Interviewer: The target is ClpS, the ATP-dependent Clp protease adaptor protein, from Marinilabiliaceae.

Target sequence: MVAFSKKWKKDELDKSTGKQKMLILHNDSVNSFDYVIKTLCEVCDHDTIQAEQCAFLTHFKGQCEIAVGEVADLVPLKNKLLNKNLIVSIH

Starting minibinder: NMIKEMIKELKEADQDLLNIFKEIMVIEQELGPEAYAEEFEEILSDIEDASFDIRRMVRELKELLQ

This is the structural model for those sequences.
């Protein structure tokens, strides 16, 4: 199970173009779960289940992958999320 | 049809995974964050991976409906 999940994530990030990056949401002590969920749905096109799962993972693990794509596609999302007071980074 | 039923079942499974996160939150609230063991972190990672696979399969099945 662990080996399978590591291979799958590596293959998705590394293999296709070498240009795929991840947008990562980081935990913070300011924003409520509901605000984070609503914001992810509005900005990242998450359905509510996905947004809730990301909010819980960020709480439990400190961070969560919320989008994958080329830097050019992720930068607008990052800027919108920063403007909405969420802590995000592109990796 | 069969593809639509498969999508429905996969979405129900994804909701079940979310419900597990909610149950873990209840445990954390009862016992404090230090109460969950290293095994919970591995379980959280496995649920994350399973949800990603479910979403990929739903996306692929929806493409077949187009």
């Amino acid at each position: 199970m662990v080996a399978f999940s590591k291979k799958w994530k590596k293959d998705e990030l590394d293999k296709s173009t070498g240009k795929q990056k991840m947008l990562i949401l980081h935990n913070d002590s300011v924003n409520s779960f509901d605000y984070v969920i609503k914001t992810l749905c509005e900005v990242c096109d998450h359905d509510t289940i996905q947004a809730e799962q990301c909010a819980f993972l960020t709480h439990f693990k400190g961070q969560c992958e919320i989008a994958v794509g080329e830097v050019a596609d992720l930068v607008p999302l990052k800027n919108k999320l920063l403007n909405k007071n969420l802590i995000v980074s592109i990796h | 049809n069969m593809i639509k039923e498969m999508i429905k079942e996969l979405k129900e499974a994804d909701q079940d995974l979310l419900n597990i996160f909610k149950e873990i939150m209840v445990i954390e609230q009862e016992l404090g964050p230090e109460a969950y063991a290293e095994e919970f972190e591995e379980i959280l990672s496995d649920i994350e991976d399973a949800s990603f696979d479910i979403r990929r399969m739903v996306r692929e099945l929806k493409e077949l409906l187009q």

Designer: All structures and outcomes here are computed, and none has been confirmed by experiment.

Interviewer: In the model, does lysine in place of the binder's Arg59 tighten or loosen the complex?

Designer: It greatly loosens the modelled complex. Arg59, on the binder's second helix, has no steady contact with the target, yet with lysine the binder cannot be placed reliably. Both side chains are positive, and the contacts don't explain the loss. The starting sequence remains the working design.

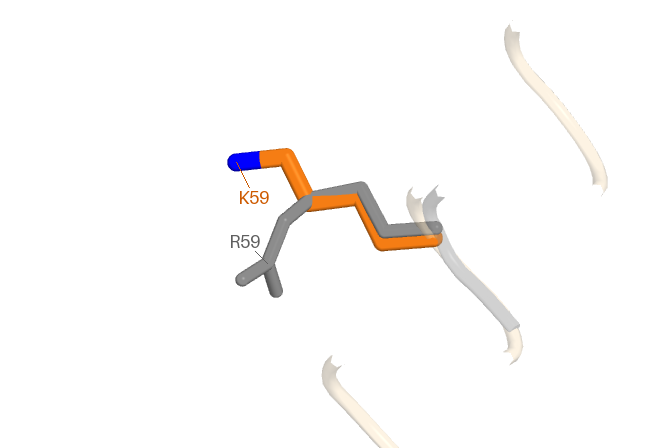
Lysine in place of Arg59, with the old binder overlaid on the new pose, the old side chain gray and the new orange; target residues, blue in these close-ups, are too distant to appear here. Throughout, dashed lines are the polar contacts of just the one model drawn; the description keeps to bonds found in a majority of the models.

Interviewer: What's the likely effect of asparagine in place of Asp14, on the first helix?

Designer: Likely a loss in binding. Like aspartate, asparagine rests against the target's Ile49 and hydrogen-bonds to its Gln53. Elsewhere, the binder's Arg55 trades a salt bridge with target Asp47 for a hydrogen bond to Gln53, its Leu18 leaves Ile49, and its Tyr36 loses a hydrogen bond to the backbone of target Phe60. Removing the charge may shift how the binder sits.

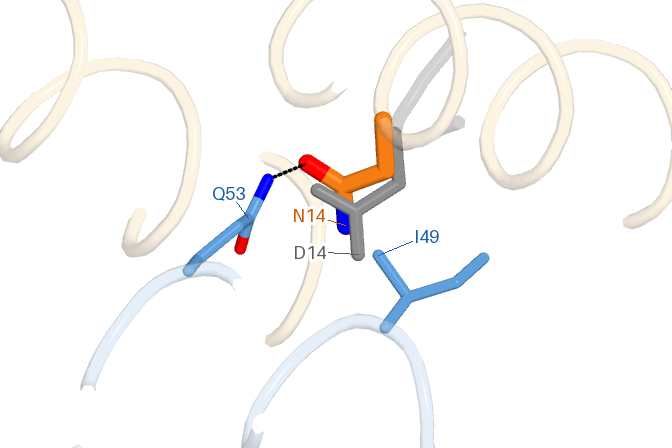
Asparagine in place of Asp14, with target Ile49 and Gln53.

Interviewer: Does a binder with leucine in place of Asp53 hold on more tightly?

Designer: Seemingly not; its predicted grip loosens. Asp53, on the second helix, only grazes the target's Phe4 and Trp8. Leucine might seem suited to those aromatic neighbours, but the binder's position becomes uncertain, so no new packing can be established.

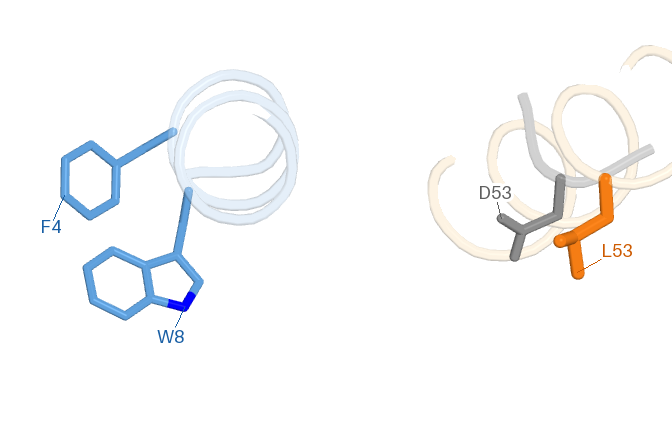
Leucine in place of Asp53, with target Phe4 and Trp8.

Interviewer: Would leucine in place of Lys22 make the design bind any differently?

Designer: Yes, far more weakly in the prediction, with no dependable placement. Lys22, on the first helix, forms a salt bridge with target Glu52 and lies against target Phe56. Leucine offers a hydrophobic surface but cannot pair with the acid, which suggests that the charge matters.

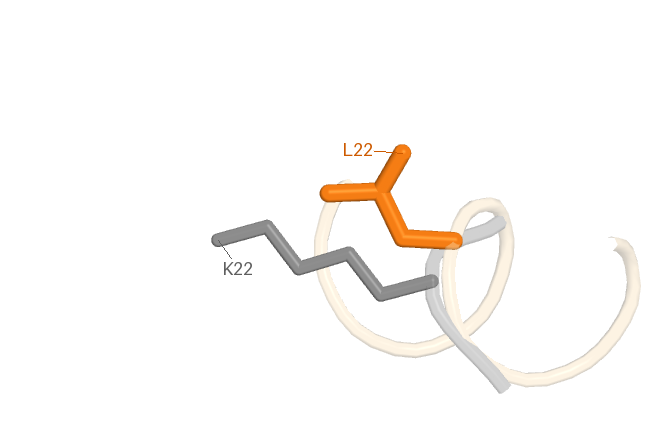
Leucine in place of Lys22, with the old binder overlaid on the new pose and no target residue near enough to draw.

Interviewer: Does phenylalanine in place of Met25 retain, exceed or fall short of the working design's binding?

Designer: It exceeds it in the model. Met25, on the first helix, sits against the target's Phe33, Phe56 and His59. Phenylalanine keeps these neighbours and also reaches Phe60, plausibly because a broad ring fits this aromatic patch better than a thin, flexible chain. The gain comes despite binder Tyr36 losing its hydrogen bond to Phe60 and binder Leu44 parting from target Lys61. Phe25 joins the working design.

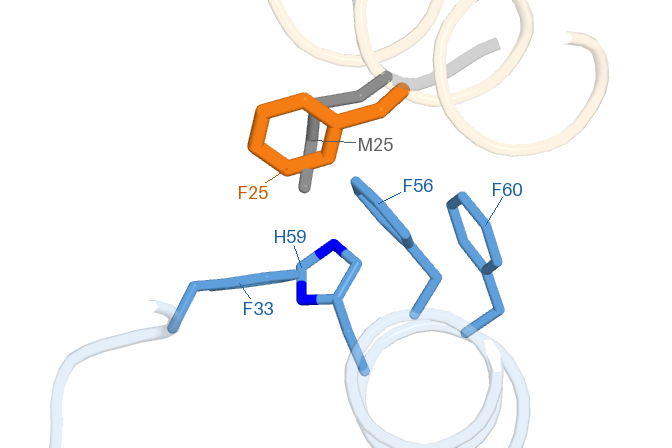
Phenylalanine in place of Met25, with target Phe33, Phe56, His59 and Phe60.

Interviewer: Does alanine in place of Lys22 tighten or loosen the modelled complex?

Designer: It loosens it sharply, and the prediction no longer settles on an arrangement. Alanine has neither the charge for target Glu52 nor the long stem that lay against Phe56. Together with the leucine result, this points to a need for a long, positive side chain.

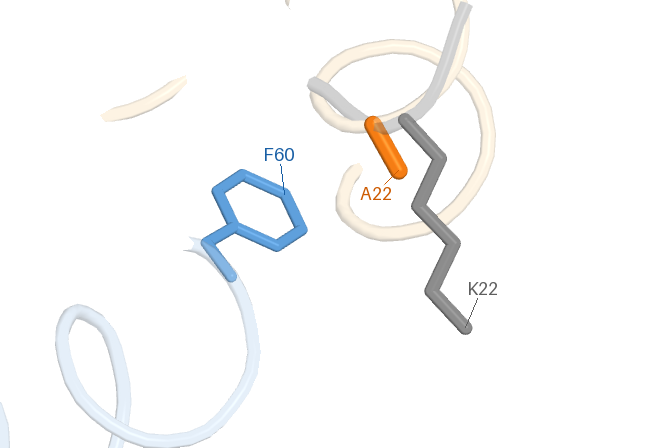
Alanine in place of Lys22, with the old binder overlaid on the new pose and target Phe60 drawn.

Interviewer: What's the likely effect of methionine in place of Leu18?

Designer: Likely a large loss in binding. Leu18, on the first helix, nestles among the target's Ile49, Glu52, Gln53 and Phe56. Methionine is similarly hydrophobic, yet leaves the docking uncertain, so leucine's branched shape may be what this site needs.

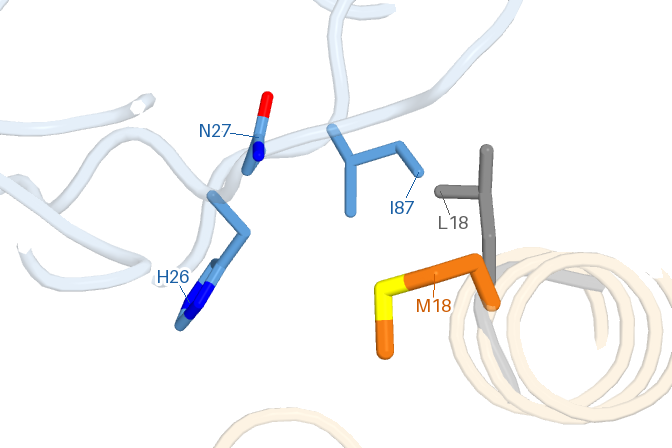
Methionine in place of Leu18, with the old binder overlaid on the new pose and target His26, Asn27 and Ile87 drawn.

Interviewer: With arginine in place of Glu28 and glutamate in place of Asp53, does the binder hold on more tightly?

Designer: Seemingly not; its computed grip is much looser and its position unclear. Glu28, on the first helix, touches and hydrogen-bonds to target His59, while Asp53 has no lasting contact. Reversing the charge beside His59 could be responsible, but this trial cannot separate the mutations.

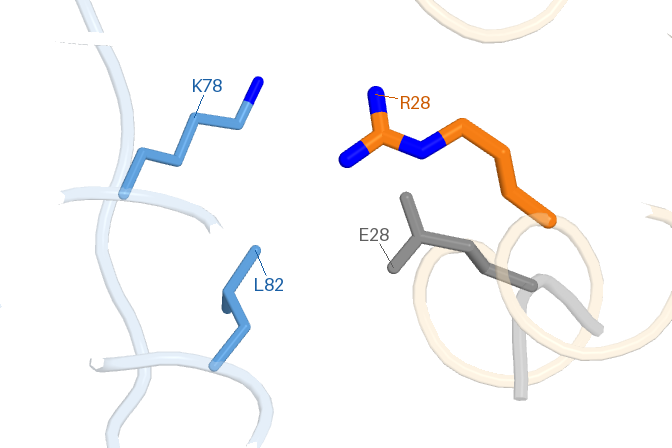
Arginine in place of Glu28, with the old binder overlaid on the new pose and target Lys78 and Leu82 drawn.

Interviewer: Would aspartate in place of Glu28, with isoleucine in place of Phe52, change the binding?

Designer: Yes, it is predicted to be far weaker. Aspartate keeps the charge but is one carbon shorter, and it only brushes target His59, without the hydrogen bond. Binder Phe52, which lay against target Trp8 at the start, has no steady partner in the working design, and neither does isoleucine. Lost reach at position 28 is a reasonable guess, though neither mutation is isolated.

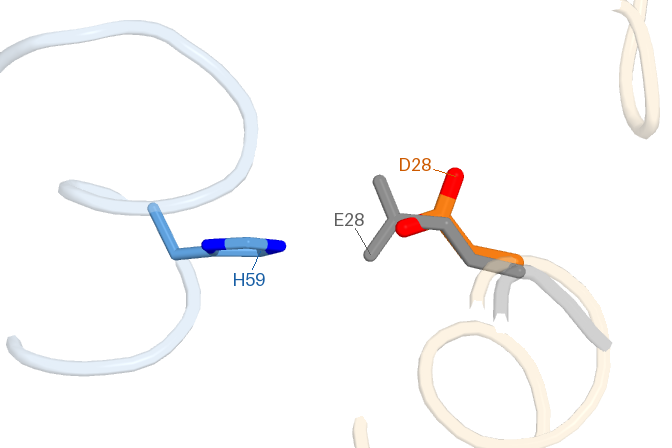
Aspartate in place of Glu28, with the old binder overlaid on the new pose and target His59 drawn.

Interviewer: Does alanine in place of Leu18 match, exceed or fall short of the working design?

Designer: It falls far short in predicted binding, and the binder has no trustworthy position. A lone methyl group probably leaves empty much of the space that leucine fills between target Ile49 and Phe56.

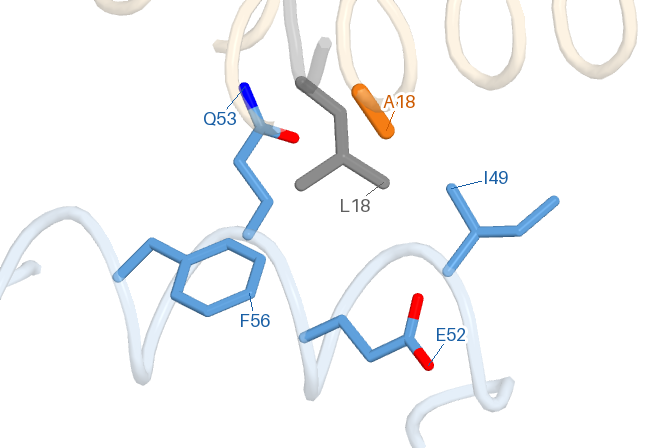
Alanine in place of Leu18, with target Ile49, Glu52, Gln53 and Phe56.

Interviewer: And does tyrosine in place of Leu18 tighten or loosen the complex?

Designer: It loosens the modelled complex severely, again without a reliable placement. Tyrosine's ring and polar tip may not fit where leucine does. With smaller, larger and more flexible replacements all faring badly, this site appears to select for shape.

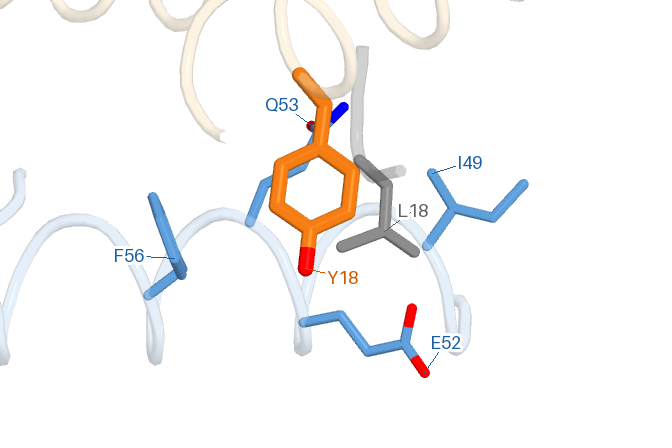
Tyrosine in place of Leu18, with target Ile49, Glu52, Gln53 and Phe56.

Interviewer: What should we expect from lysine in place of the binder's Phe52?

Designer: A predicted gain in binding. Where phenylalanine has no steady partner, lysine reaches from the second helix to form a salt bridge with target Glu65. An idle hydrophobic group gives way to a complementary charge, which probably accounts for the improvement. The working design now carries Phe25 and Lys52.

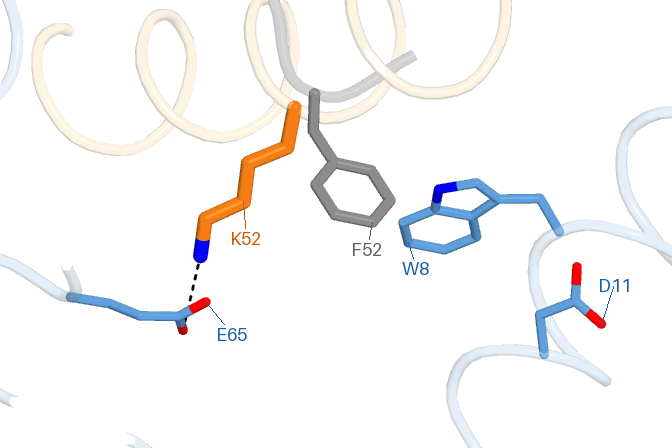
Lysine in place of Phe52, with target Trp8, Asp11 and Glu65.

Interviewer: Does methionine in place of Phe21 give a tighter hold?

Designer: Seemingly not; the modelled grip stays similar. Phe21, on the first helix, touches the target's Gln53, Phe56, Leu57 and Phe60. Methionine keeps all but Phe60, so a ring appears dispensable here. The mutation isn't adopted from this trial.

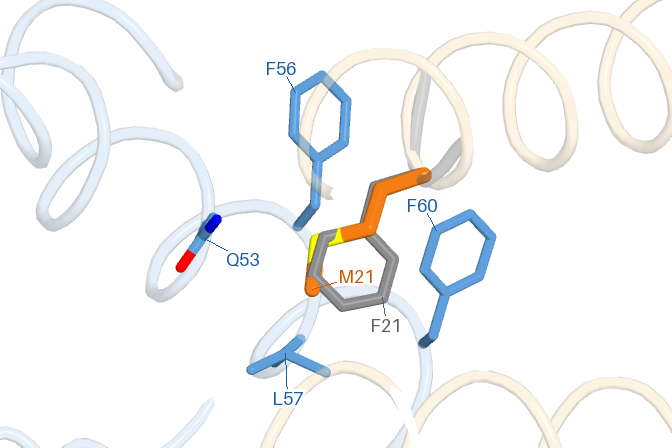
Methionine in place of Phe21, with target Gln53, Phe56, Leu57 and Phe60.

Interviewer: Would lysine in place of Glu41 make the design bind any differently?

Designer: No, essentially no differently in the prediction. Neither side chain makes a lasting target contact from this spot on the second helix, which may be why reversing the charge is tolerated. Glu41 stays.

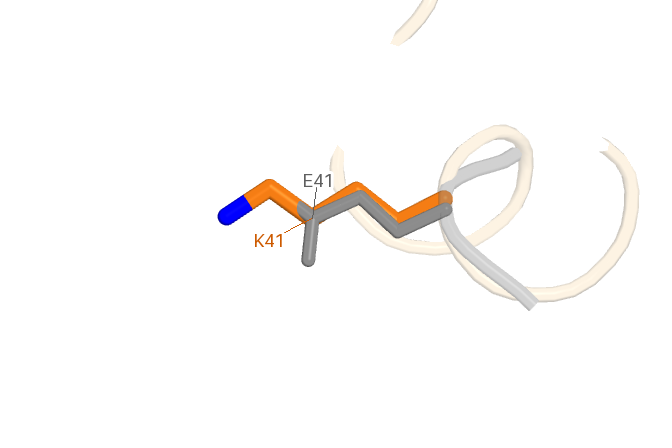
Lysine in place of Glu41, with no target residue near enough to draw.

Interviewer: With Phe25 and Lys52 present, does asparagine in place of Asp14 retain, exceed or fall short of the working design's binding?

Designer: It falls short in the model. Asparagine keeps the backbone hydrogen bond to target Gln53 but loses the other bond to it, along with the contact with Ile49. Binder Arg55 again gives up its salt bridge with target Asp47 to hydrogen-bond with Gln53. That recurring switch suggests Asp14 helps organize this polar network.

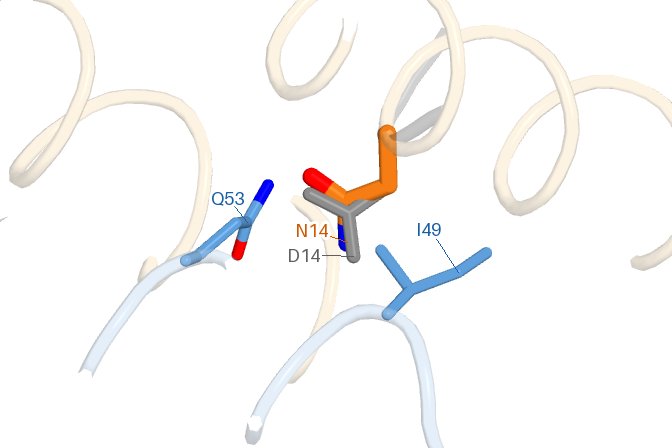
Asparagine in place of Asp14, beside target Ile49 and Gln53.

Interviewer: Does arginine in place of Glu48 tighten or loosen the complex?

Designer: It loosens the computed complex. Glu48, on the second helix, leans on target Leu57 and forms a salt bridge with Lys61. Arginine still meets Leu57 and finds a hydrogen bond to the backbone of target Glu65. That apparently doesn't make up for losing the bridge and bringing a positive charge near Lys61.

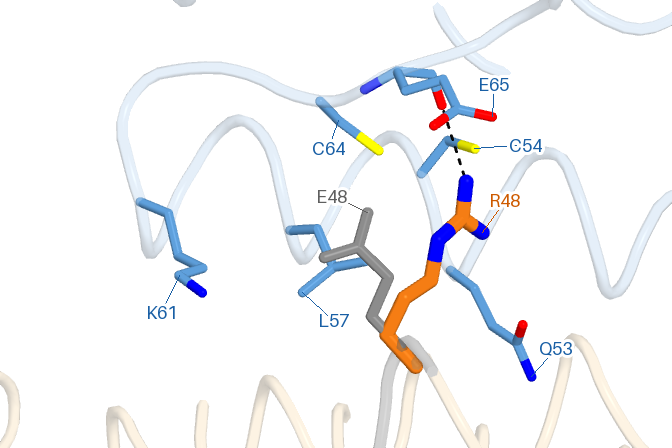
Arginine in place of Glu48, with target residues including Leu57, Lys61 and Glu65.

Interviewer: What's the likely effect of phenylalanine in place of Tyr36?

Designer: Likely no real change. Tyr36, in the binder's loop, rests against target Phe60, whereas phenylalanine makes no persistent contact. That touch seems to contribute little, and the working design keeps tyrosine.

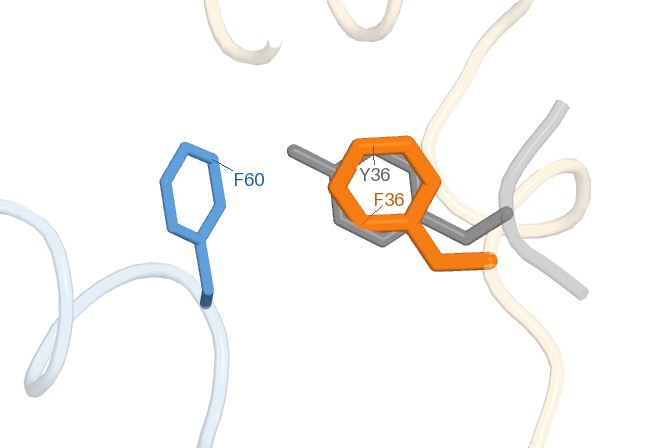
Phenylalanine in place of Tyr36, with target Phe60.

Interviewer: With methionine in place of both Phe21 and Leu44, does the binder hold on more tightly?

Designer: Seemingly yes; predicted binding improves, and both mutations are kept. Met21 again touches target Gln53, Phe56 and Leu57 but gives up Phe60. Met44, on the second helix, meets target Phe60 and Lys61 as leucine did, while binder Phe40 replaces Tyr36 against Phe60. The flexible chains may allow better packing around that ring. Since Met21 alone changed little, adding Met44 makes the difference, but whether it would help without Met21 is unknown.

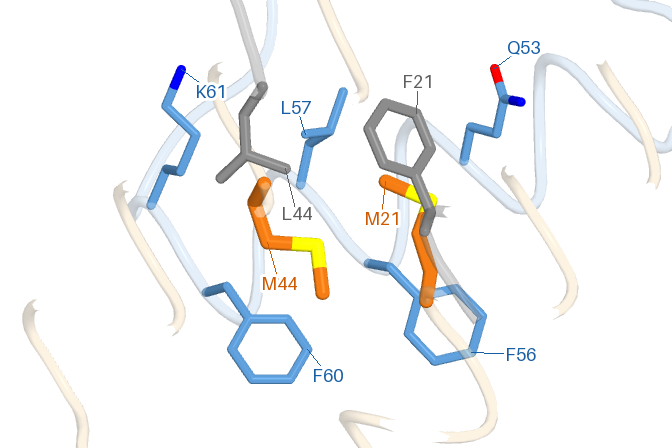
Methionine in place of Phe21 and Leu44, with target Gln53, Phe56, Leu57, Phe60 and Lys61.

Interviewer: Which design ranks best overall?

Designer: The one carrying Met21, Phe25, Met44 and Lys52. Its predicted binding is far better than the starting design's, and its interface is modelled with confidence.

Final sequence: NMIKEMIKELKEADQDLLNIMKEIFVIEQELGPEAYAEEFEEIMSDIEDASKDIRRMVRELKELLQ

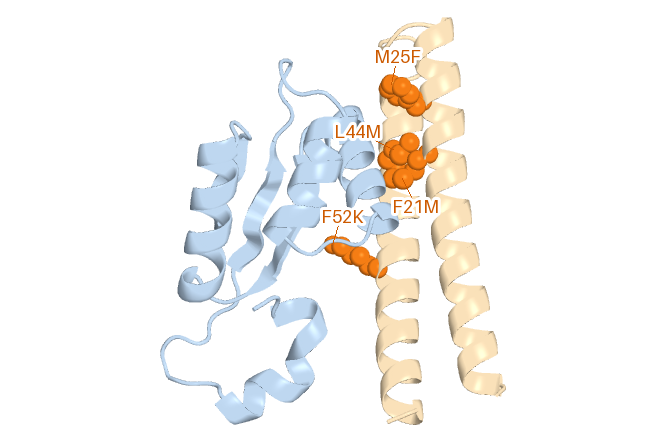
The whole final complex, with the target pale blue, the binder pale orange and the side chains that differ from the start as orange spheres.

Interviewer: What does this target want from a binder?

Designer: The predictions favor close hydrophobic packing along the target's helical surface from Ile49 to Lys61. On the binder, that means leucine at 18, an aromatic ring at 25 against target Phe56, His59 and Phe60, and methionines together at 21 and 44.

Around that core they favor matched charges: binder Lys22 with target Glu52, binder Glu48 with target Lys61, binder Lys52 with target Glu65, and binder Arg55 with target Asp47. They also favor aspartate at 14 to hydrogen-bond with target Gln53, and probably glutamate at 28 to reach His59, though that position changes only in paired mutations.

Binder positions 36 and 41 tolerate the replacements tried, but scant contact is no guarantee of freedom, as positions 53 and 59 show. Above all, the predictions argue against reshaping Leu18, removing the charge of Asp14 or Lys22, and reversing that of Glu48.